The starting design is a 65-residue minibinder with three helices, and the model cannot place it on its target with any confidence. That target is ribosome-binding factor A from Acidobacteriota, or possibly one domain of it.

Target sequence: MEQRALKHHRERLGEAIREEIGAILEGELGDPRIGLVTVSEVMIASNGKSAIVLVAVAGEEQEAVDTLEGLAAATGYIRHEVAARLGLRVAPELLFRLDQTERYGGRVEELLKRVNKRKKSSR

Starting design: GDEELREVFAEFAREHPEEARPMIDFARFLAETLEFAYGEEKREERLLYKRVAQAQEKALEEAEQ

Predicted complex (target, then binder):
């Protein structure tokens, strides 16, 4: 089986899991620590046994911390629901991570551009 | 080079001291995420972000002396 085909399959599964987790987060969790959260992306490890779930959390740093704590506590429930809804015998283990790309992605690119400008100046 | 990265980040950290650590953490997050999802496929991009994070960490440590 080609590595490209396996990667494509993992990407499709990641998108399906993202959609199901999004639905669960919309209103199926009762944990008050969980704030306004959106699933940005689900990336499945090459071995297929775990997945990083990138989430964007509205508000300040404390809201993000509280939300990640609540999501970690709900991981078993979310994993079970995802498996049931997608018909998976075993769903990947879910690892929730804060997606800060919108906040810091442009700044990293800006810093790299400033570095490139200095390289051109120094030759 | 790593010297230019350190100088640029040091300027950023002086302008935005509260965001210096988050920027380092974000660069490491990018490197770890690429390794997790892609392994060797995006090795050059992964190594770039690791180098960025290392240069930023060193610059922050020197500034805190």

Every structure here is model-generated, and every binding effect is a prediction from scoring those interfaces, not a measurement. Each candidate makes replacements in the template, the best binder so far, and is compared with it.

Q: What happens when Phe36, in the binder's second helix, goes to Ala?

A: The candidate is a poorer predicted binder. Ala gives up a large aromatic surface, but neither version has a reliable placement, so no lost contact can be named.

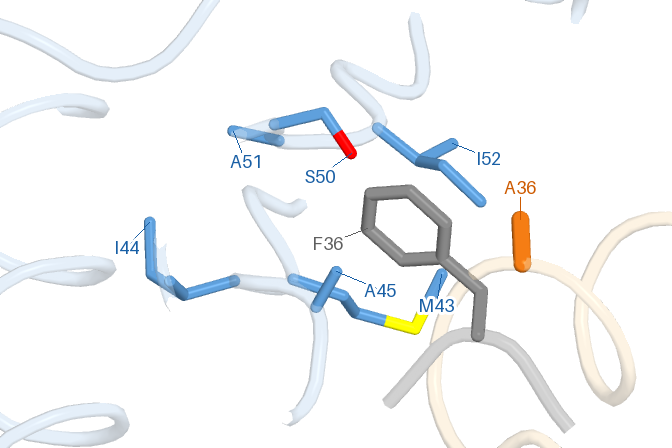
Phe36 to Ala near target Met43, Ala45 and Ile52, with the old side chain gray, the new one orange and target residues blue. Each close-up shows one of several predicted models, with close polar atoms joined by dashes; some don't hold up in repeat predictions, and the text doesn't count them.

Q: How do Val8 to Leu and Phe12 to Ser fare in the first helix?

A: Computed binding goes down. One replacement enlarges a hydrophobic side chain and the other swaps a ring for a small polar group. With the docking still uncertain, contacts offer no explanation.

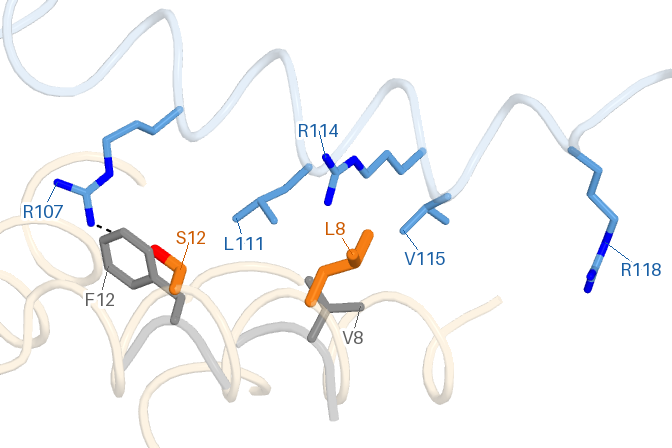
Val8 to Leu and Phe12 to Ser, with target Arg107, Leu111 and Val115.

Q: What about Gln56 to Phe, in the third helix?

A: This candidate is superior by the score and becomes the template. The binder now takes a definite position, with Phe56 against Leu111 on the target's C-terminal helix. A nonpolar ring probably suits that leucine better than a polar amide does.

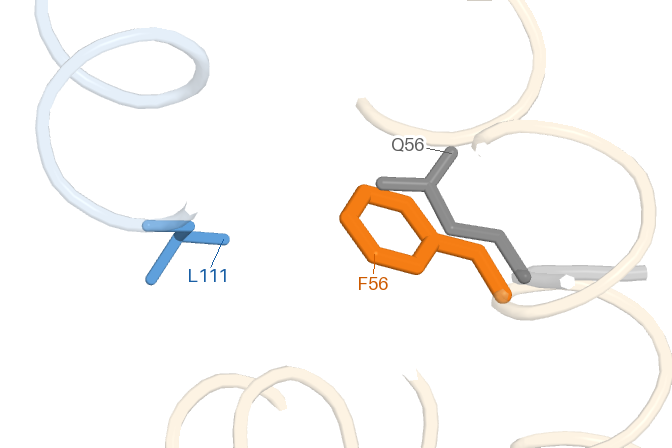
Gln56 to Phe, with target Leu111.

Q: What follows from Glu7 to Asp in the first helix, Met23 to Asp in the second and Glu41 to Ala in a loop?

A: Computed binding falls sharply, and the placement becomes uncertain again. Glu7 had a salt bridge to target Arg118, Met23 lay against target Tyr104, Arg107 and Val108, and Glu41 only grazed target Lys7. Putting a charge in methionine's largely nonpolar niche is a plausible cause, though it is not tested alone.

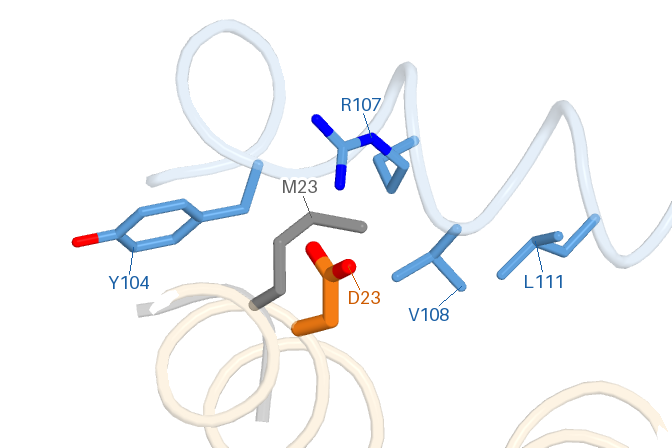
Met23 to Asp, with target Tyr104, Arg107, Val108 and Leu111.

Q: Suppose Glu11 goes to Ala in the first helix, with Pro22 to Ala and Phe36 to Lys in the second?

A: The result is a far poorer predicted binder, with no dependable docking. In the template, Glu11 pairs with target Arg114 and Arg118, Pro22 rests on target Tyr104, and Phe36 fits among target Ala45, Ser50, Ala51 and Ile52. Lysine seems ill suited to that uncharged patch, but any of the replacements could contribute.

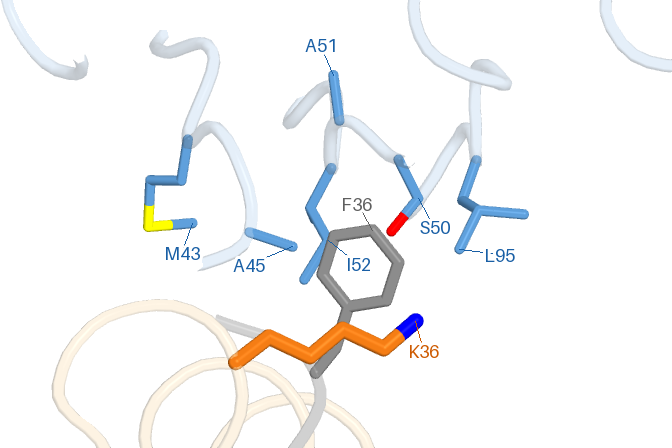
Phe36 to Lys, with target Ala45, Ser50, Ala51 and Ile52.

Q: How does the second helix take Phe26 to Tyr, Ala27 to Val and Ala37 to Val?

A: Computed binding goes up, and all three pass into the template. Tyr26 keeps the ring's contacts with target Gln100, Thr101, Tyr104, Gly105 and Val108, and adds a hydrogen bond to Thr101. Val27 reaches target Val108, where Ala had no lasting contact, while Val37 stays on target Met43. The hydroxyl and the added bulk may both help.

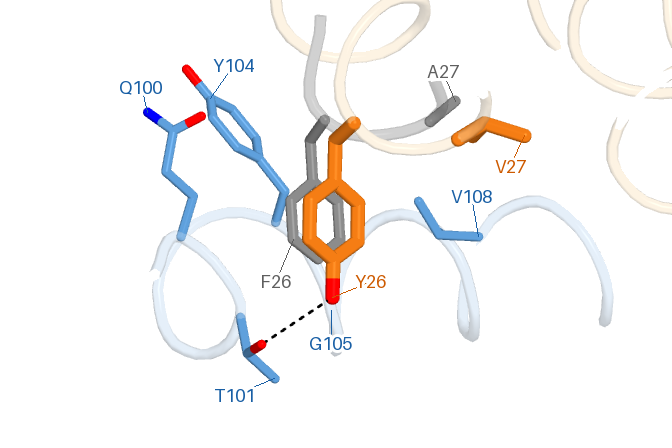
Phe26 to Tyr and Ala27 to Val, with target Thr101, Tyr104 and Val108.

Q: What does Phe12 to Ile do in the first helix?

A: It is inferior by the score. Phe12 spans target Arg107 and Leu111, whereas Ile reaches only the leucine, and the salt bridge from binder Glu7 to target Arg118 also disappears. The ring's reach appears to matter as well as its hydrophobicity.

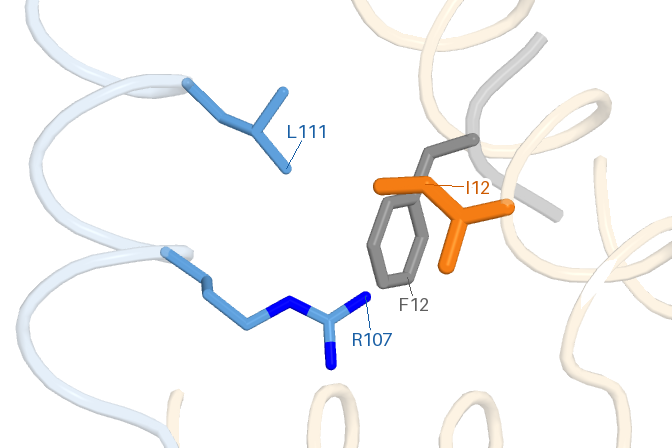
Phe12 to Ile, with target Arg107 and Leu111.

Q: What comes of Gly1 to Leu at the N-terminus, Val8 to Ile in the first helix and Val52 to Tyr in the third?

A: This is a poorer predicted binder. Position 1 stays marginal, Ile8 keeps valine's contacts with target Leu111, Arg114, Val115 and Arg118, and Tyr52 remains on target Leu112. Binder Met23 gains target Leu111 and binder Glu11 pairs with target Arg114, but binder Phe56 loses Leu111. The bulkier side chains may disturb the fit.

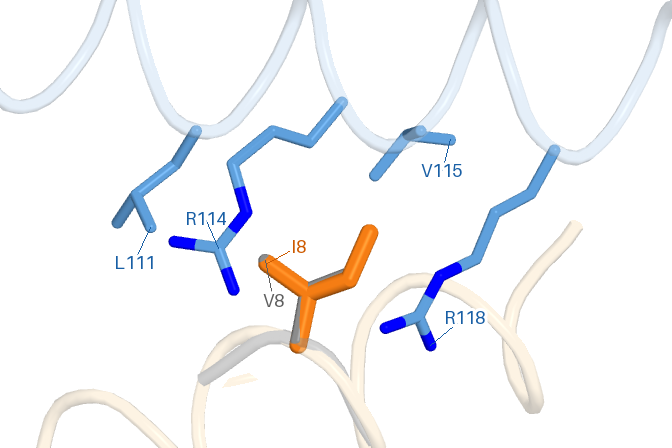
Val8 to Ile, with target Leu111, Arg114, Val115 and Arg118.

Q: And Phe9 to Trp with Glu11 to Tyr, both in the first helix?

A: Computed binding drops steeply. Trp9 fails to keep phenylalanine's contact with target Leu111, and Tyr11 leans on target Arg114 in place of a salt bridge to Arg118. Binder Glu4 also leaves target Lys119. New contacts from binder Phe36 and Tyr49, to target Ile44 and Leu112 respectively, apparently cannot compensate.

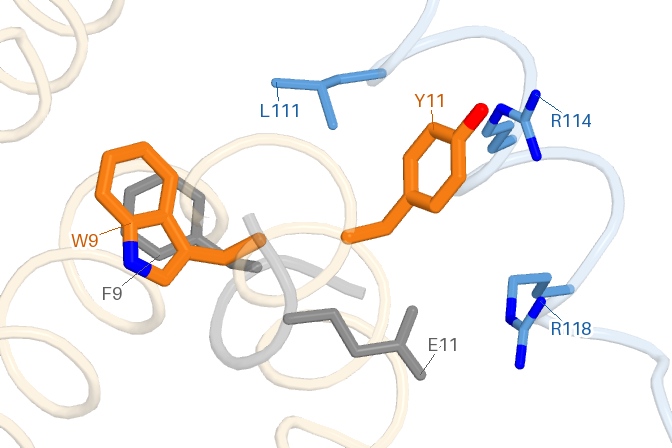
Glu11 to Tyr and Phe9 to Trp, with target Leu111, Arg114 and Arg118.

Q: What is the effect of Val8 to Glu in the first helix, Phe36 to Pro in the second and Gly39 to Pro in the following loop?

A: By the score, the candidate is far inferior. Glu8 forms salt bridges with target Arg114 and Arg118, and Pro39 settles against target Ser46. Pro36 still hydrogen-bonds to Ser46 but loses the ring's packing on target Ala45, Ser50, Ala51, Ile52 and Leu95. Binder Glu11, Phe12 and Met23 each lose a contact too. New charge pairs seem unable to offset these losses.

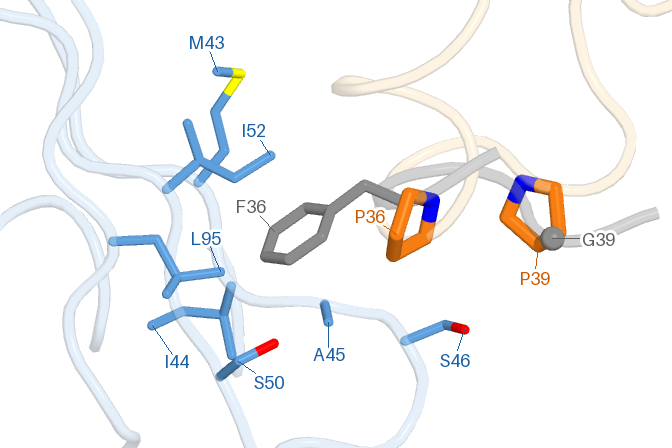
Phe36 to Pro and Gly39 to Pro, with target Ala45, Ser46, Ile52 and Leu95.

Q: How do Met23 to Lys and Phe36 to Ile perform in the second helix?

A: They give a much poorer predicted binder that cannot be placed reliably. Lys brings a positive charge to where Met lay beside target Arg107, and Ile may not fill the ring's site by target Ile52 and Leu95. Either could be responsible.

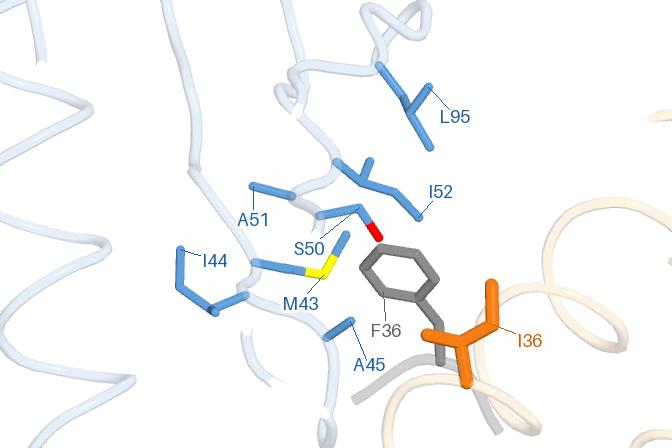
Phe36 to Ile, laid onto the earlier design's pose, with target Ala45, Ile52 and Leu95.

Q: What about Glu4 to Val in the first helix, Glu41 to Asp in a loop and Phe56 to Met in the third helix?

A: Computed binding is about level, and the template stays. Val4 keeps target Arg118 and Lys119 and adds Val115, position 41 has no regular partner either way, and Met56 still covers target Leu111. Binder Leu5 and Met23 also gain Leu111, and binder Phe36 gains target Ile44, without net benefit. Position 56 apparently need not be aromatic.

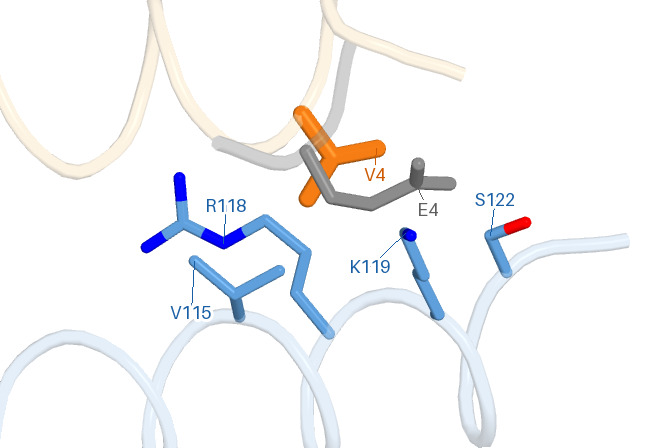
Glu4 to Val, with target Val115, Arg118 and Lys119.

Q: What happens with one replacement per helix: Leu5 to Tyr, Tyr26 to Asp and Phe56 to Ile?

A: The candidate is greatly inferior by the score and loses its defined placement. Leu5 had touched target Val115, Phe56 target Leu111, and Tyr26 the stretch from target Gln100 to Val108. A short, charged Asp is unlikely to cover that stretch, though the other replacements may share the cost.

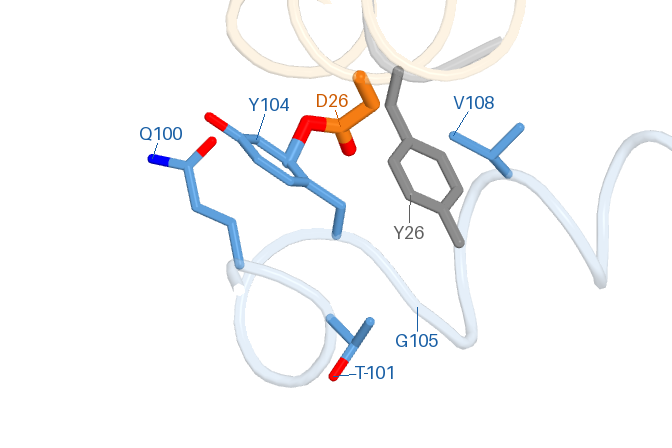
Tyr26 to Asp, with target Gln100, Thr101, Tyr104, Gly105 and Val108.

Q: How does Tyr26 to Trp fare alone, in the second helix?

A: Computed binding declines. Trp keeps target Gln100, Thr101 and Tyr104, but loses Gly105, Val108 and the hydrogen bond to Thr101, while binder Phe29 picks up target Ile52. The double ring probably fits less snugly against the target helix.

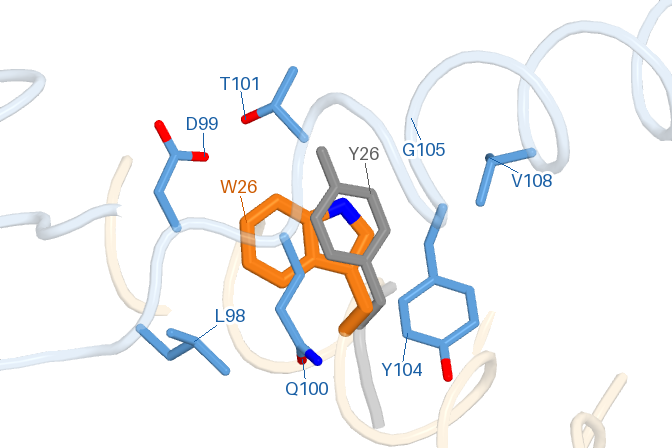
Tyr26 to Trp, with target Gln100, Thr101, Tyr104, Gly105 and Val108.

Q: What does reversing a second-helix charge, Glu32 to Arg, do?

A: The score is essentially unchanged, so the template stands. Glu32's salt bridge to target Arg97 goes, and Arg32 finds no lasting partner. The bridge from binder Glu19 to target Arg107 goes as well. These pairs seem to contribute little, perhaps because water competes for them.

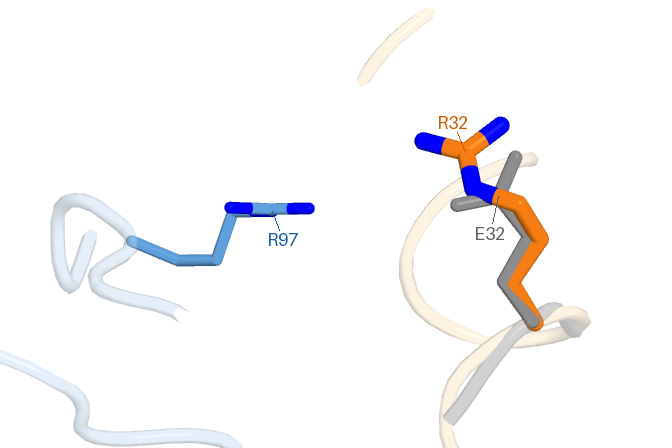
Glu32 to Arg, with target Arg97.

Q: What about Tyr26 to Asn, in the same helix?

A: It is a far poorer predicted binder, with no trustworthy docking. Asn can hydrogen-bond but lacks the broad face that tyrosine lays against target Tyr104, Gly105 and Val108. Because this replacement is neutral and stands alone, it suggests that the ring's packing is central.

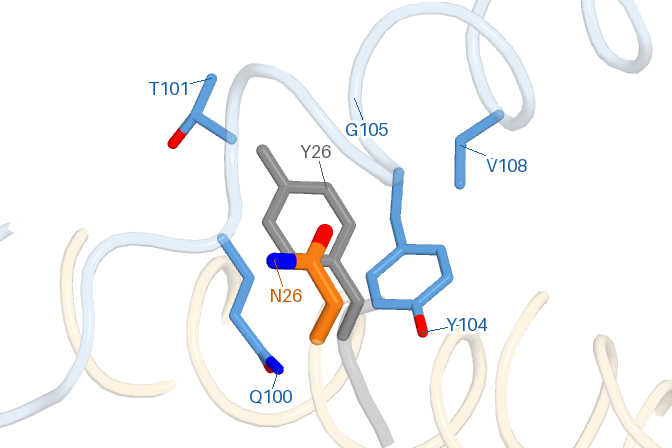
Tyr26 to Asn, with target Thr101, Tyr104, Gly105 and Val108.

Q: What results from Lys58 to Glu and Ala63 to Leu, in the third helix?

A: The candidate is a better predicted binder and becomes the template. Neither position holds a contact with the target before or after, although binder Glu11 gains a salt bridge to target Arg114. A more negative binder might suit this basic target surface, but the contacts do not really explain the gain.

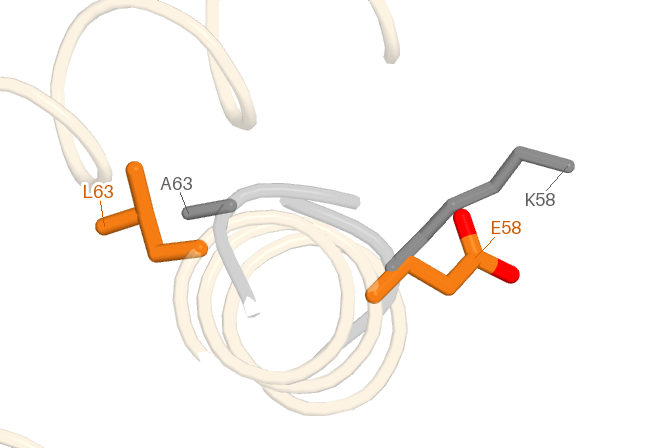
Lys58 to Glu and Ala63 to Leu, with no target residue near enough to draw.

Q: How do His16 to Asn in a loop, and Asp25 to Glu and Leu34 to Thr in the second helix, compare?

A: Computed binding hardly moves, and the template is kept. Position 16 only brushes target Arg107 in either form, and the other two have no persistent target contact, which probably explains the tolerance.

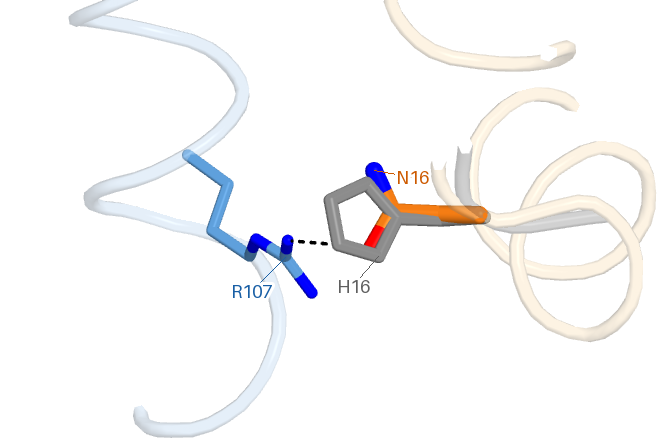
His16 to Asn, with target Arg107.

Q: What follows from Leu5 to Asn in the first helix and Tyr38 to Leu in the second?

A: Computed binding goes down heavily, and the binder's position becomes uncertain. Leu5 had rested on target Val115, a poor partner for a polar amide, and Tyr38 on target Lys7. The effects cannot be separated.

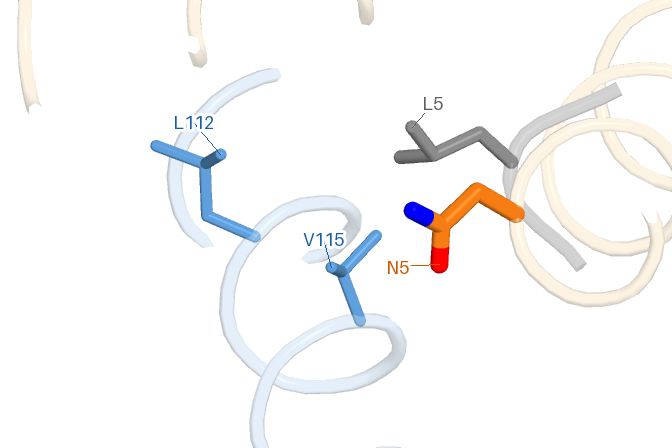
Leu5 to Asn, with target Leu112 and Val115.

The best design overall carries Phe26 to Tyr, Ala27 to Val, Ala37 to Val, Gln56 to Phe, Lys58 to Glu and Ala63 to Leu. It is a far better predicted binder than the start, and its interface is modelled with confidence.

Final design: GDEELREVFAEFAREHPEEARPMIDYVRFLAETLEFVYGEEKREERLLYKRVAQAFEEALEELEQ

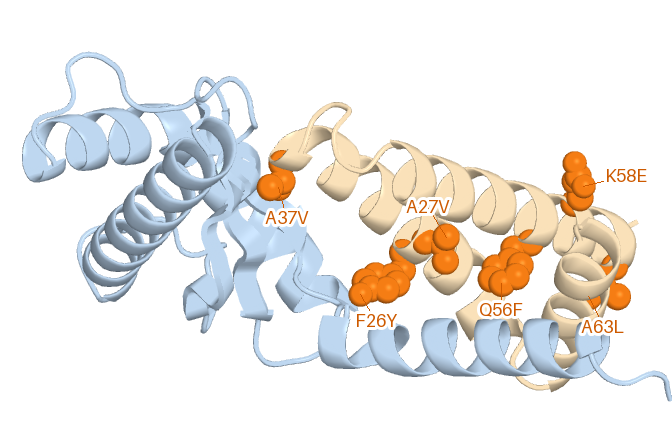
The whole final complex, with the target pale blue, the binder pale orange and side chains that differ from the start as orange spheres.

Against this target, the predictions favor hydrophobic cover along the C-terminal helix. Binder Val8, Phe9, Phe12 and Phe56 gather around target Leu111, with Met apparently acceptable at 56, while binder Leu5 and Val52 meet target Val115 and Leu112. Binder Pro22, Met23, Tyr26 and Val27 cover the region of target Tyr104 and Val108. Position 26 favors a single aromatic ring, with Tyr preferred to Trp and strongly to Asn, though its hydrogen bond to target Thr101 is not retained in the final model.

On the target's strands and adjoining loop, the predictions favor binder Phe36 by Ile52 and Leu95, supported by binder Phe29 on Leu54 and Arg97, and binder Thr33 and Val37 on Met43. Binder Glu7, Glu11 and Glu19 complement the target's arginines, but individual salt bridges can be dispensable, as at Glu32.

The predictions argue against giving up the rings at binder positions 12, 26 and 36. More tentatively, since these came in combinations, they disfavor a charge at 23, a polar side chain at 5 and extra bulk at 9.